Interviewer: The target is 3-dehydroquinate dehydratase from Dictyoglomus turgidum: MIKVLVLHGPNLNLLGVREPNIYGRVDFQTLNNLILQKAKEREIEVEIKQSNFEGQLIDWIQEYRDWADAIIINPGALTHYSYSLRDALLAFGKPVIEVHISNIYKREEFRHHSVIAPVALGQISGFGVNSYLLALEAIFLYFNK

The starting design is a 73-residue minibinder: VRPWYPLIDEAFEVFLNDPEGEEIEKDFFIRLKDKDGEMTIEATARARFNPDAGPGEPLNKLLSAEIKIIENN

Backbone model:
């Protein structure tokens, strides 16, 4: 059974509360229920964690290093500048998929750069909550081919 | 990168059928590496929807859609 750690970075717990024109109207609980449902359909075991703290995300990556076969991470704004998070994901040494609800390349210029993308297997951006579901499908395909 | 094409096909279908239709224009970006990390596939897409679709007409009425796929190496 494939085991996936799903990490939500800063402010993702506010999904459905703010900026619905950017992030859609699906709330954080519904997002996580959809992730669990998709994972069950693919016989993927998931652990879902959210933090506003960079260090907490790093600690979870280290803690789950032996358990997780892959990581899905929405780093939030950390994606643009956190080399510490990048180093933690590189040290994990297994597939990482970076996801974003909105297309970061269409927004402000400073959002066009991801320091996470170079150490990730892939990046999926702009599908709303479906970015996570497509990431689960990608992990399924990766391990079953 | 060929194992990724079924995912890209699913992604494009999801993208075009997403009912969050308050946006006149939307787009996505996907980049995936092969297992060896030597090749990548990138897919970008853009779609425009009819802003004047009224009640009883599909709010997701598609005016145009474009997908671009690039394989590197």
């Amino acid at each position: 059974m494939i085991k996936v750690l799903v990490l939500h970075g800063p402010n993702l717990n506010l999904l459905g509360v703010r900026e619905p024109n950017i992030y859609g109207r699906v709330d954080f609980q519904t997002l996580n229920n959809l992730i669990l449902q998709k994972a069950k359909e693919r016989e993927i075991e998931v652990e879902i964690k959210q933090s506003n703290f960079e260090g907490q995300l790093i600690d979870w990556i280290q803690e789950y290093r032996d358990w997780a076969d892959a990581i899905i991470i929405n780093p939030g704004a950390l994606t643009h500048y956190s080399y510490s998070l990048r180093d933690a994901l590189l040290a994990f040494g297994k597939p990482v998929i970076e996801v974003h609800i909105s297309n970061i390349y269409k927004r402000e210029e400073f959002r066009h750069h991801s320091v996470i993308a170079p150490v990730a297997l892939g990046q999926i951006s702009g599908f709303g909550v479906n970015s996570y579901l497509l990431a689960l499908e990608a992990i399924f395909l990766y391990f079953n081919k | 990168v060929r194992p990724w094409y079924p995912l890209i096909d699913e992604a494009f279908e999801v993208f075009l059928n997403d009912p969050e239709g308050e946006e006149i224009e939307k787009d996505f970006f996907i980049r995936l590496k092969d297992k060896d990390g030597e090749m990548t596939i990138e897919a970008t897409a853009r779609a425009r929807f009819n802003p004047d679709a009224g009640p009883g007409e599909p709010l997701n009425k598609l005016l145009s859609a474009e997908i671009k796929i690039i394989e590197n190496n």

Where do they meet?

Designer: The binder's first helix lies against target Phe127, Leu134 and Ala138. Its first strand pairs with the target's backbone at Leu121, Gln123 and Ser125. All structures and binding changes here are computed, not measured.

Interviewer: With Glu20Lys + Asp27Asn + Asp34Ala, does the binder become less sticky?

Designer: Yes, far less, by prediction. Binder Asp27 hydrogen-bonds to target Asn103 and forms a salt bridge with Lys106; Asn27 touches both but makes neither bond. The two loop mutations lose only glancing contacts, so position 27 is a plausible cause, though it isn't isolated.

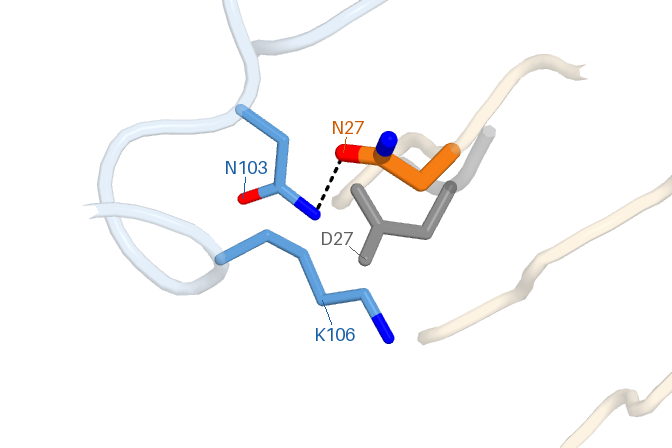
Asp27Asn beside Asn103 and Lys106, with the old side chain gray, the new one orange and target residues blue. In every panel, a dashed line is a polar contact in that particular model; the text goes by what most predictions agree on, which may be fewer bonds.

Interviewer: Is Pro3Ile + Glu10Leu + Asp27Ser a weaker or stronger partner?

Designer: Stronger, the model suggests, and it becomes the template. In the helix, Ile3 reaches target Lys145. Leu10 gives up a salt bridge to target Lys38, but keeps contact with Leu134 and Glu137 without putting a negative charge beside the latter. Ser27 retains the Asn103 hydrogen bond without the Lys106 salt bridge. Any of the three could contribute.

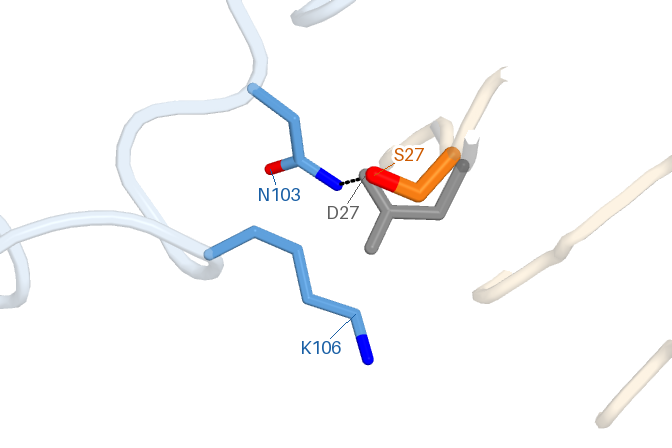
Asp27Ser with target Asn103 and Lys106.

Interviewer: How would Ala11Val + Phe29Tyr change engagement with the target?

Designer: It should weaken it sharply, and no reliable binding arrangement emerges. Binder Ala11 sits against target Phe127 and Leu134, where a branched side chain may not fit. Tyr29 also adds a hydroxyl to a ring that lies against target Tyr105 and Gln123.

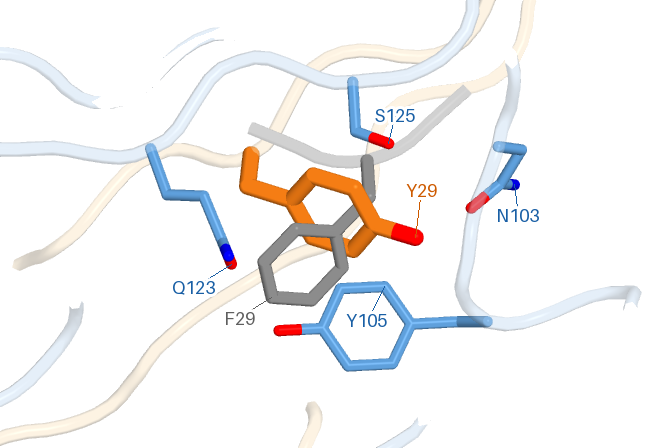
Phe29Tyr laid onto the earlier design's pose, near Asn103, Tyr105, Gln123 and Ser125.

Interviewer: Is Leu10Val + Pro19Ile + Lys33Ile likely to hurt the interaction?

Designer: Yes, badly, in the prediction, which cannot place the binder with confidence. Valine shortens the side chain facing target Leu134, and isoleucine lacks the amine with which Lys33 can bond to Ala120's backbone. Either might matter; loop residue Pro19 has no lasting target contact.

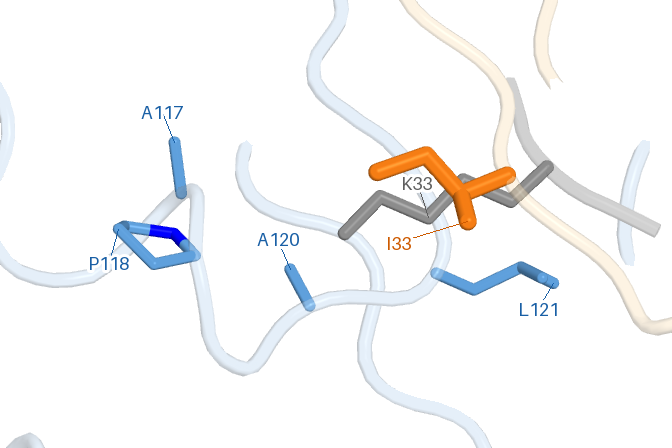
Lys33Ile with target Ala117, Pro118, Ala120 and Leu121.

Interviewer: Does Phe29Pro + Leu32Ile make the binder less sticky?

Designer: Much less, computationally, with no dependable docking. Binder Phe29 pairs backbone to backbone with target Ser125. Proline has no amide hydrogen and fits strands poorly, so it may disrupt that pairing, although position 32 changes too.

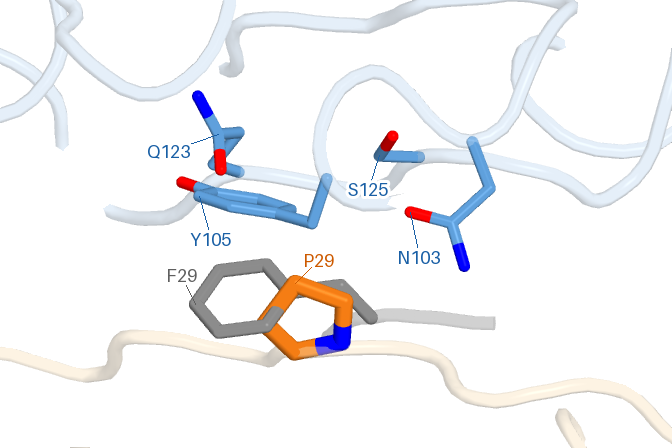
Phe29Pro with target Asn103, Tyr105, Gln123 and Ser125.

Interviewer: Is Phe28Tyr + Phe29Met + Ile30Thr a weaker or stronger partner?

Designer: Far weaker, the model predicts, and its placement is uncertain. In the template, these strand residues cover target Gly126, Phe127, Tyr105 and Ile124. Adding two hydroxyls and removing a ring probably spoils a largely hydrophobic fit.

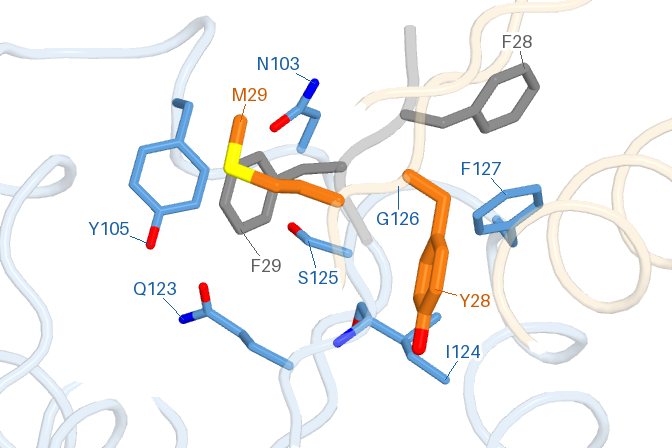
Phe29Met + Phe28Tyr laid onto the earlier design's pose, near Tyr105, Gly126 and Phe127.

Interviewer: How would Glu22Gln + Ile30Phe + Lys33Arg change engagement?

Designer: It is predicted to weaken it. Phe30 touches target Ile124 and Phe127, as isoleucine does. Arg33 keeps lysine's contacts and adds a hydrogen bond to the backbone of target Ala117, while position 22 stays out of contact. These contacts don't explain the decline.

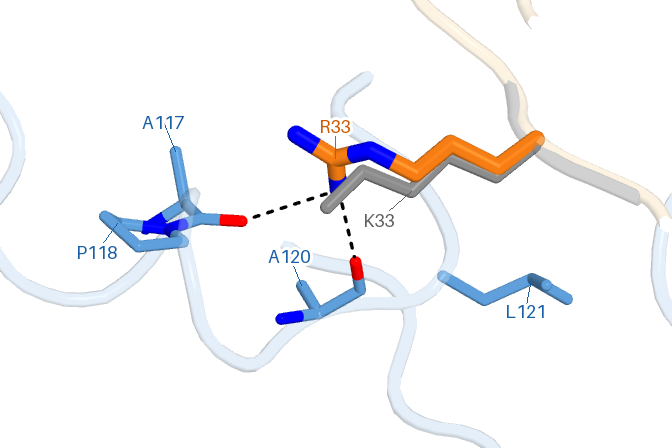
Lys33Arg with target Ala117, Pro118, Ala120 and Leu121.

Interviewer: Is Arg31Tyr + Leu32Phe likely to hurt?

Designer: Yes, the model expects so. Tyr31 preserves the backbone pairing with target Gln123. Phe32 presses against target Ile97, Leu121, Gly122, Ile124 and Ala138, a patch leucine only grazes. But binder Ile30 loses Ile124, and Lys33 no longer rests against Leu121, so the ring may gain its contacts at its neighbors' expense.

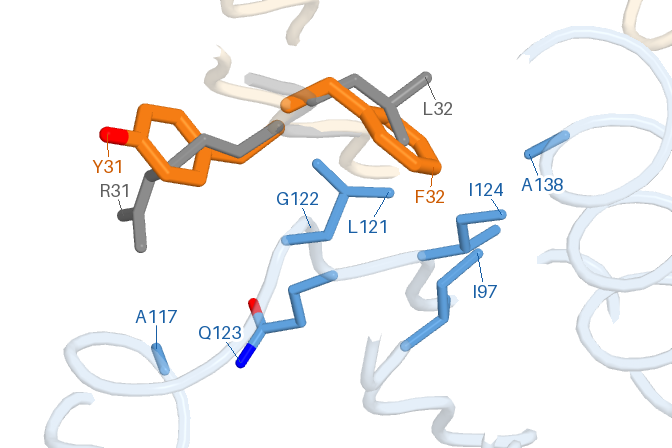
Leu32Phe + Arg31Tyr with target residues including Ile97, Leu121, Gln123 and Ile124.

Interviewer: With Leu10Ala + Leu32Ile, is the binder less sticky?

Designer: Yes, the predicted drop is large. Ala10 loses target Glu137 and only brushes Leu134, while Ile32 grazes the same residues as leucine. Binder Ala11 also loses Leu134, and Lys33 its bond to Ala120. I suspect the shortened side chain at 10, but Leu32Ile appears in both variants that alter it alongside this kind of large loss, with Phe29Pro and here, so it isn't cleared.

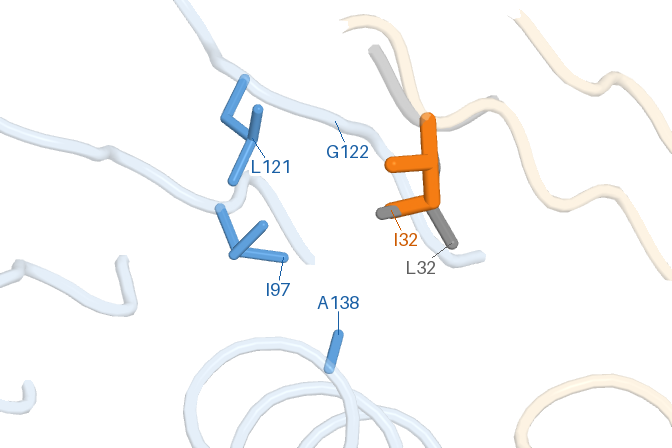
Leu32Ile with target Ile97, Leu121, Gly122 and Ala138.

Interviewer: Is Ala11Val + Gly21Ser + Ile30Leu a weaker or stronger partner?

Designer: Much weaker by prediction, with no trustworthy complex. Binder positions 11 and 30 both meet target Phe127, while 21 is in a loop without stable contact. Valine at 11 again accompanies a large loss, consistent with crowding, though reshaping Ile30 could also matter.

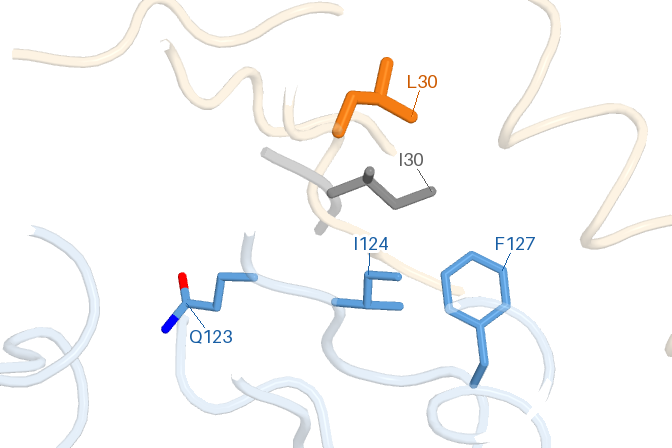
Ile30Leu laid onto the earlier design's pose, near Gln123, Ile124 and Phe127.

Interviewer: How would Leu10Tyr + Glu20His + Ser27Asp change engagement?

Designer: Predicted engagement is about unchanged, so the template stays. Tyr10 holds target Leu134 but not Glu137. Asp27 keeps the Asn103 hydrogen bond without regaining the salt bridge, and His20 makes no persistent contact. Small gains and losses elsewhere may balance out.

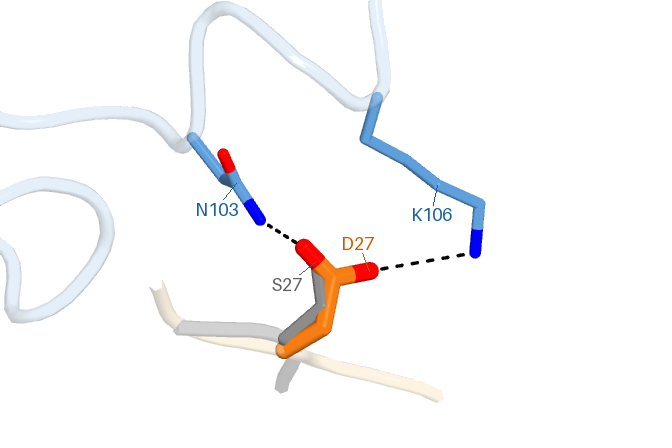
Ser27Asp with target Asn103 and Lys106.

Interviewer: Is Glu20Leu + Glu22Thr + Met39Glu likely to hurt?

Designer: No, it is predicted to help, and it becomes the template. None of these residues, two in a loop and one in the second strand, holds the target before or after. Elsewhere, binder Phe15 regains target Phe127 and Lys35 regains Tyr142, so the effect may be indirect.

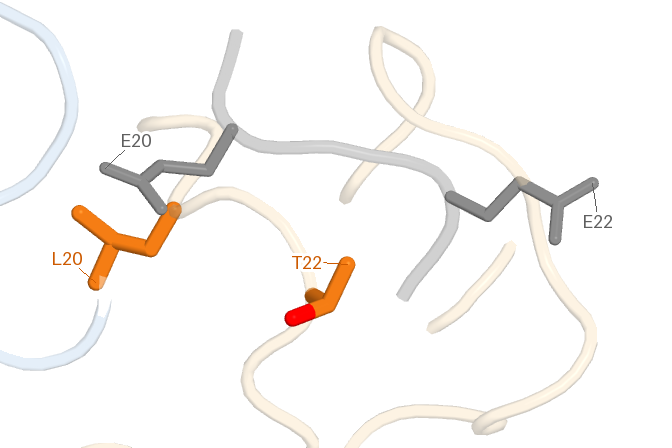
Glu20Leu + Glu22Thr, with no target residue close enough to draw.

Interviewer: Does Val14Leu + Glu23Thr + Ser27His make the binder less sticky?

Designer: Yes, according to the model. Leu14 adds target Leu134 to its Asn130 contact, and Thr23 drops faint loop contacts. His27 still touches Lys106 but loses the Asn103 hydrogen bond. Asn27 lacks it too, which suggests that bond matters.

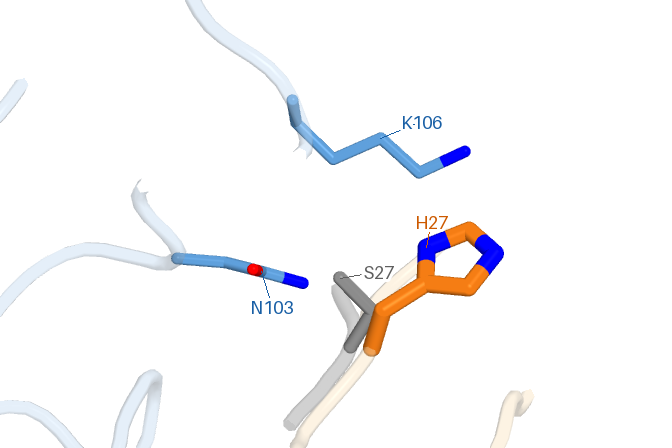
Ser27His with target Asn103 and Lys106.

Interviewer: Is Ala11Trp + Lys33Ile + Lys35Trp a weaker or stronger partner?

Designer: The prediction is far weaker, with no settled binding position. Tryptophan is probably too big for alanine's place against target Phe127 and Leu134. Ile33 cannot make lysine's side-chain bonds to the backbone of Pro118 and Ala120. Replacing Lys35 removes a like charge near target Lys145, but any benefit is hidden.

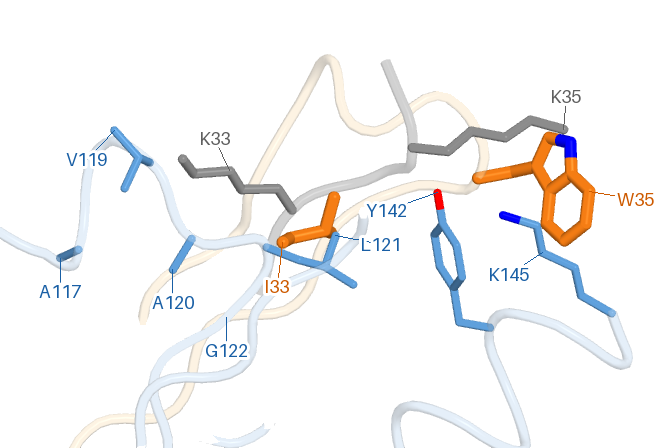
Lys33Ile + Lys35Trp laid onto the earlier design's pose, near Ala120, Leu121, Tyr142 and Lys145.

Interviewer: How would Phe28Tyr + Ile30Thr + Arg31Thr change engagement?

Designer: It should weaken it greatly; the modelled complex is unreliable. Binder Arg31 pairs with target Gln123 through its backbone, which threonine could also do. Suspicion falls more on Tyr28 and Thr30, which again bring hydroxyls to target Phe127, though their effects can't be separated.

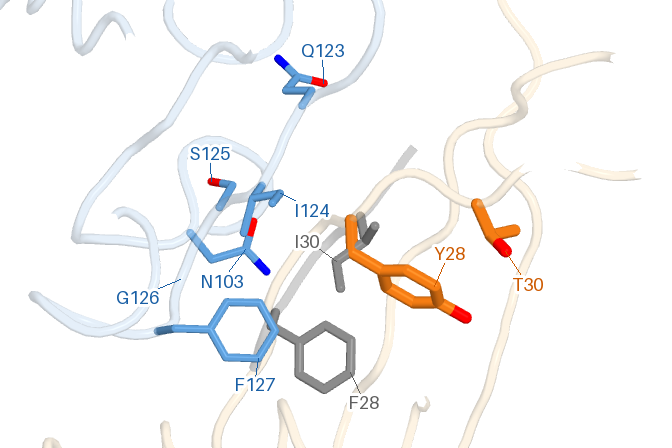
Phe28Tyr + Ile30Thr laid onto the earlier design's pose, near Ile124, Gly126 and Phe127.

Interviewer: Is Ile3Phe + Leu7Arg + Phe28Leu likely to hurt?

Designer: Yes, severely, and the model finds no convincing fit. Arg7 puts a charge where leucine meets target Ala138, which nearby Glu137 may not offset. Leu28 removes the ring lying on Gly126 and Phe127, and Phe3 adds bulk by Lys145. The cause could be any of them.

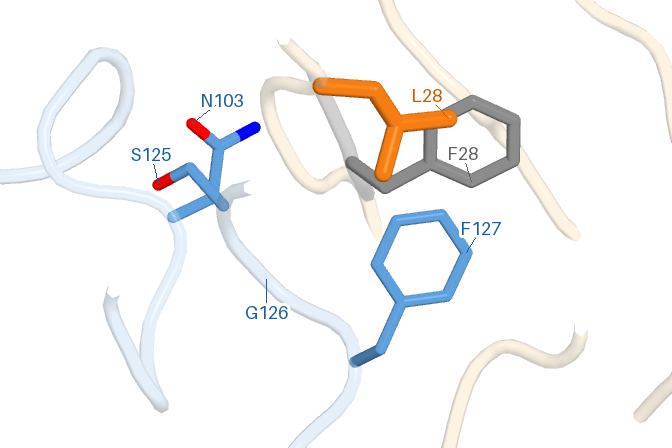
Phe28Leu laid onto the earlier design's pose, near Asn103, Ser125, Gly126 and Phe127.

Interviewer: With Val14Thr + Asn60Tyr, is the binder less sticky?

Designer: No, it is predicted to be stickier, and becomes the template. Thr14 keeps valine's shape and its contact with target Asn130, and its hydroxyl may suit that polar neighbor. Position 60, in the third strand, stays off the target, while binder Leu20 now meets target Val26. Neither mutation can be credited alone.

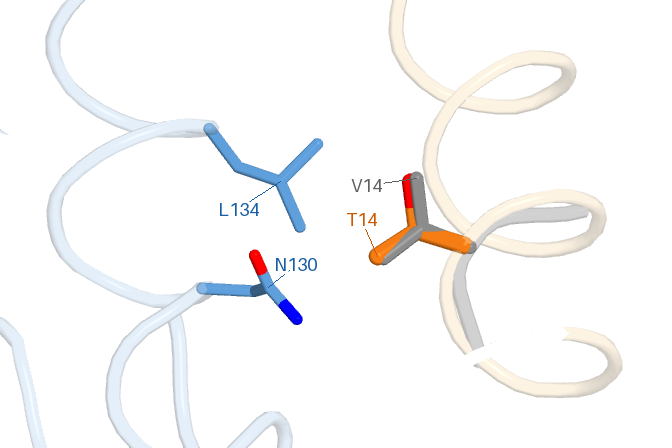
Val14Thr with target Asn130 and Leu134.

Interviewer: Which design is best overall?

Designer: That one, with a confidently modelled interface and much better predicted binding than the start. It carries Pro3Ile + Glu10Leu + Val14Thr + Glu20Leu + Glu22Thr + Asp27Ser + Met39Glu + Asn60Tyr: VRIWYPLIDLAFETFLNDPLGTEIEKSFFIRLKDKDGEETIEATARARFNPDAGPGEPLYKLLSAEIKIIENN

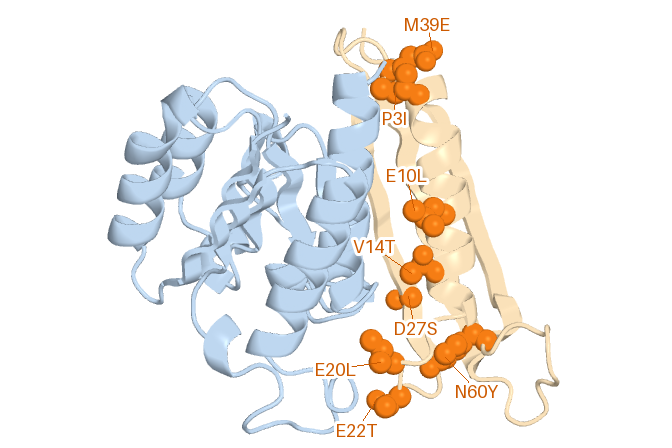
The final complex, with the target pale blue, the binder pale orange and side chains that differ from the start as orange spheres.

Interviewer: What does this target want from a binder?

Designer: The predictions favor a hydrophobic helix face beside a paired strand. On the binder's helix, Trp4 and Leu7 cover target Ala138 and its surroundings, position 10 needs enough length to reach Leu134, Ala11 stays small, and threonine suits position 14 by Asn130.

The strand pairs through binder residues 29, 31 and 33. Phe28 and Ile30 join Phe15 around target Phe127, and Phe29 meets Tyr105. Serine or aspartate at 27 bonds to Asn103, while Lys33 and Lys35 bond to the target's backbone.

Since mutations come in groups, the cautions are inferences: avoid bulk at 11, short side chains at 10, charge at 7, hydroxyls at 28 and 30, proline in the paired strand, and replacing Leu32 or Lys33. Extra contacts alone don't ensure better predicted binding.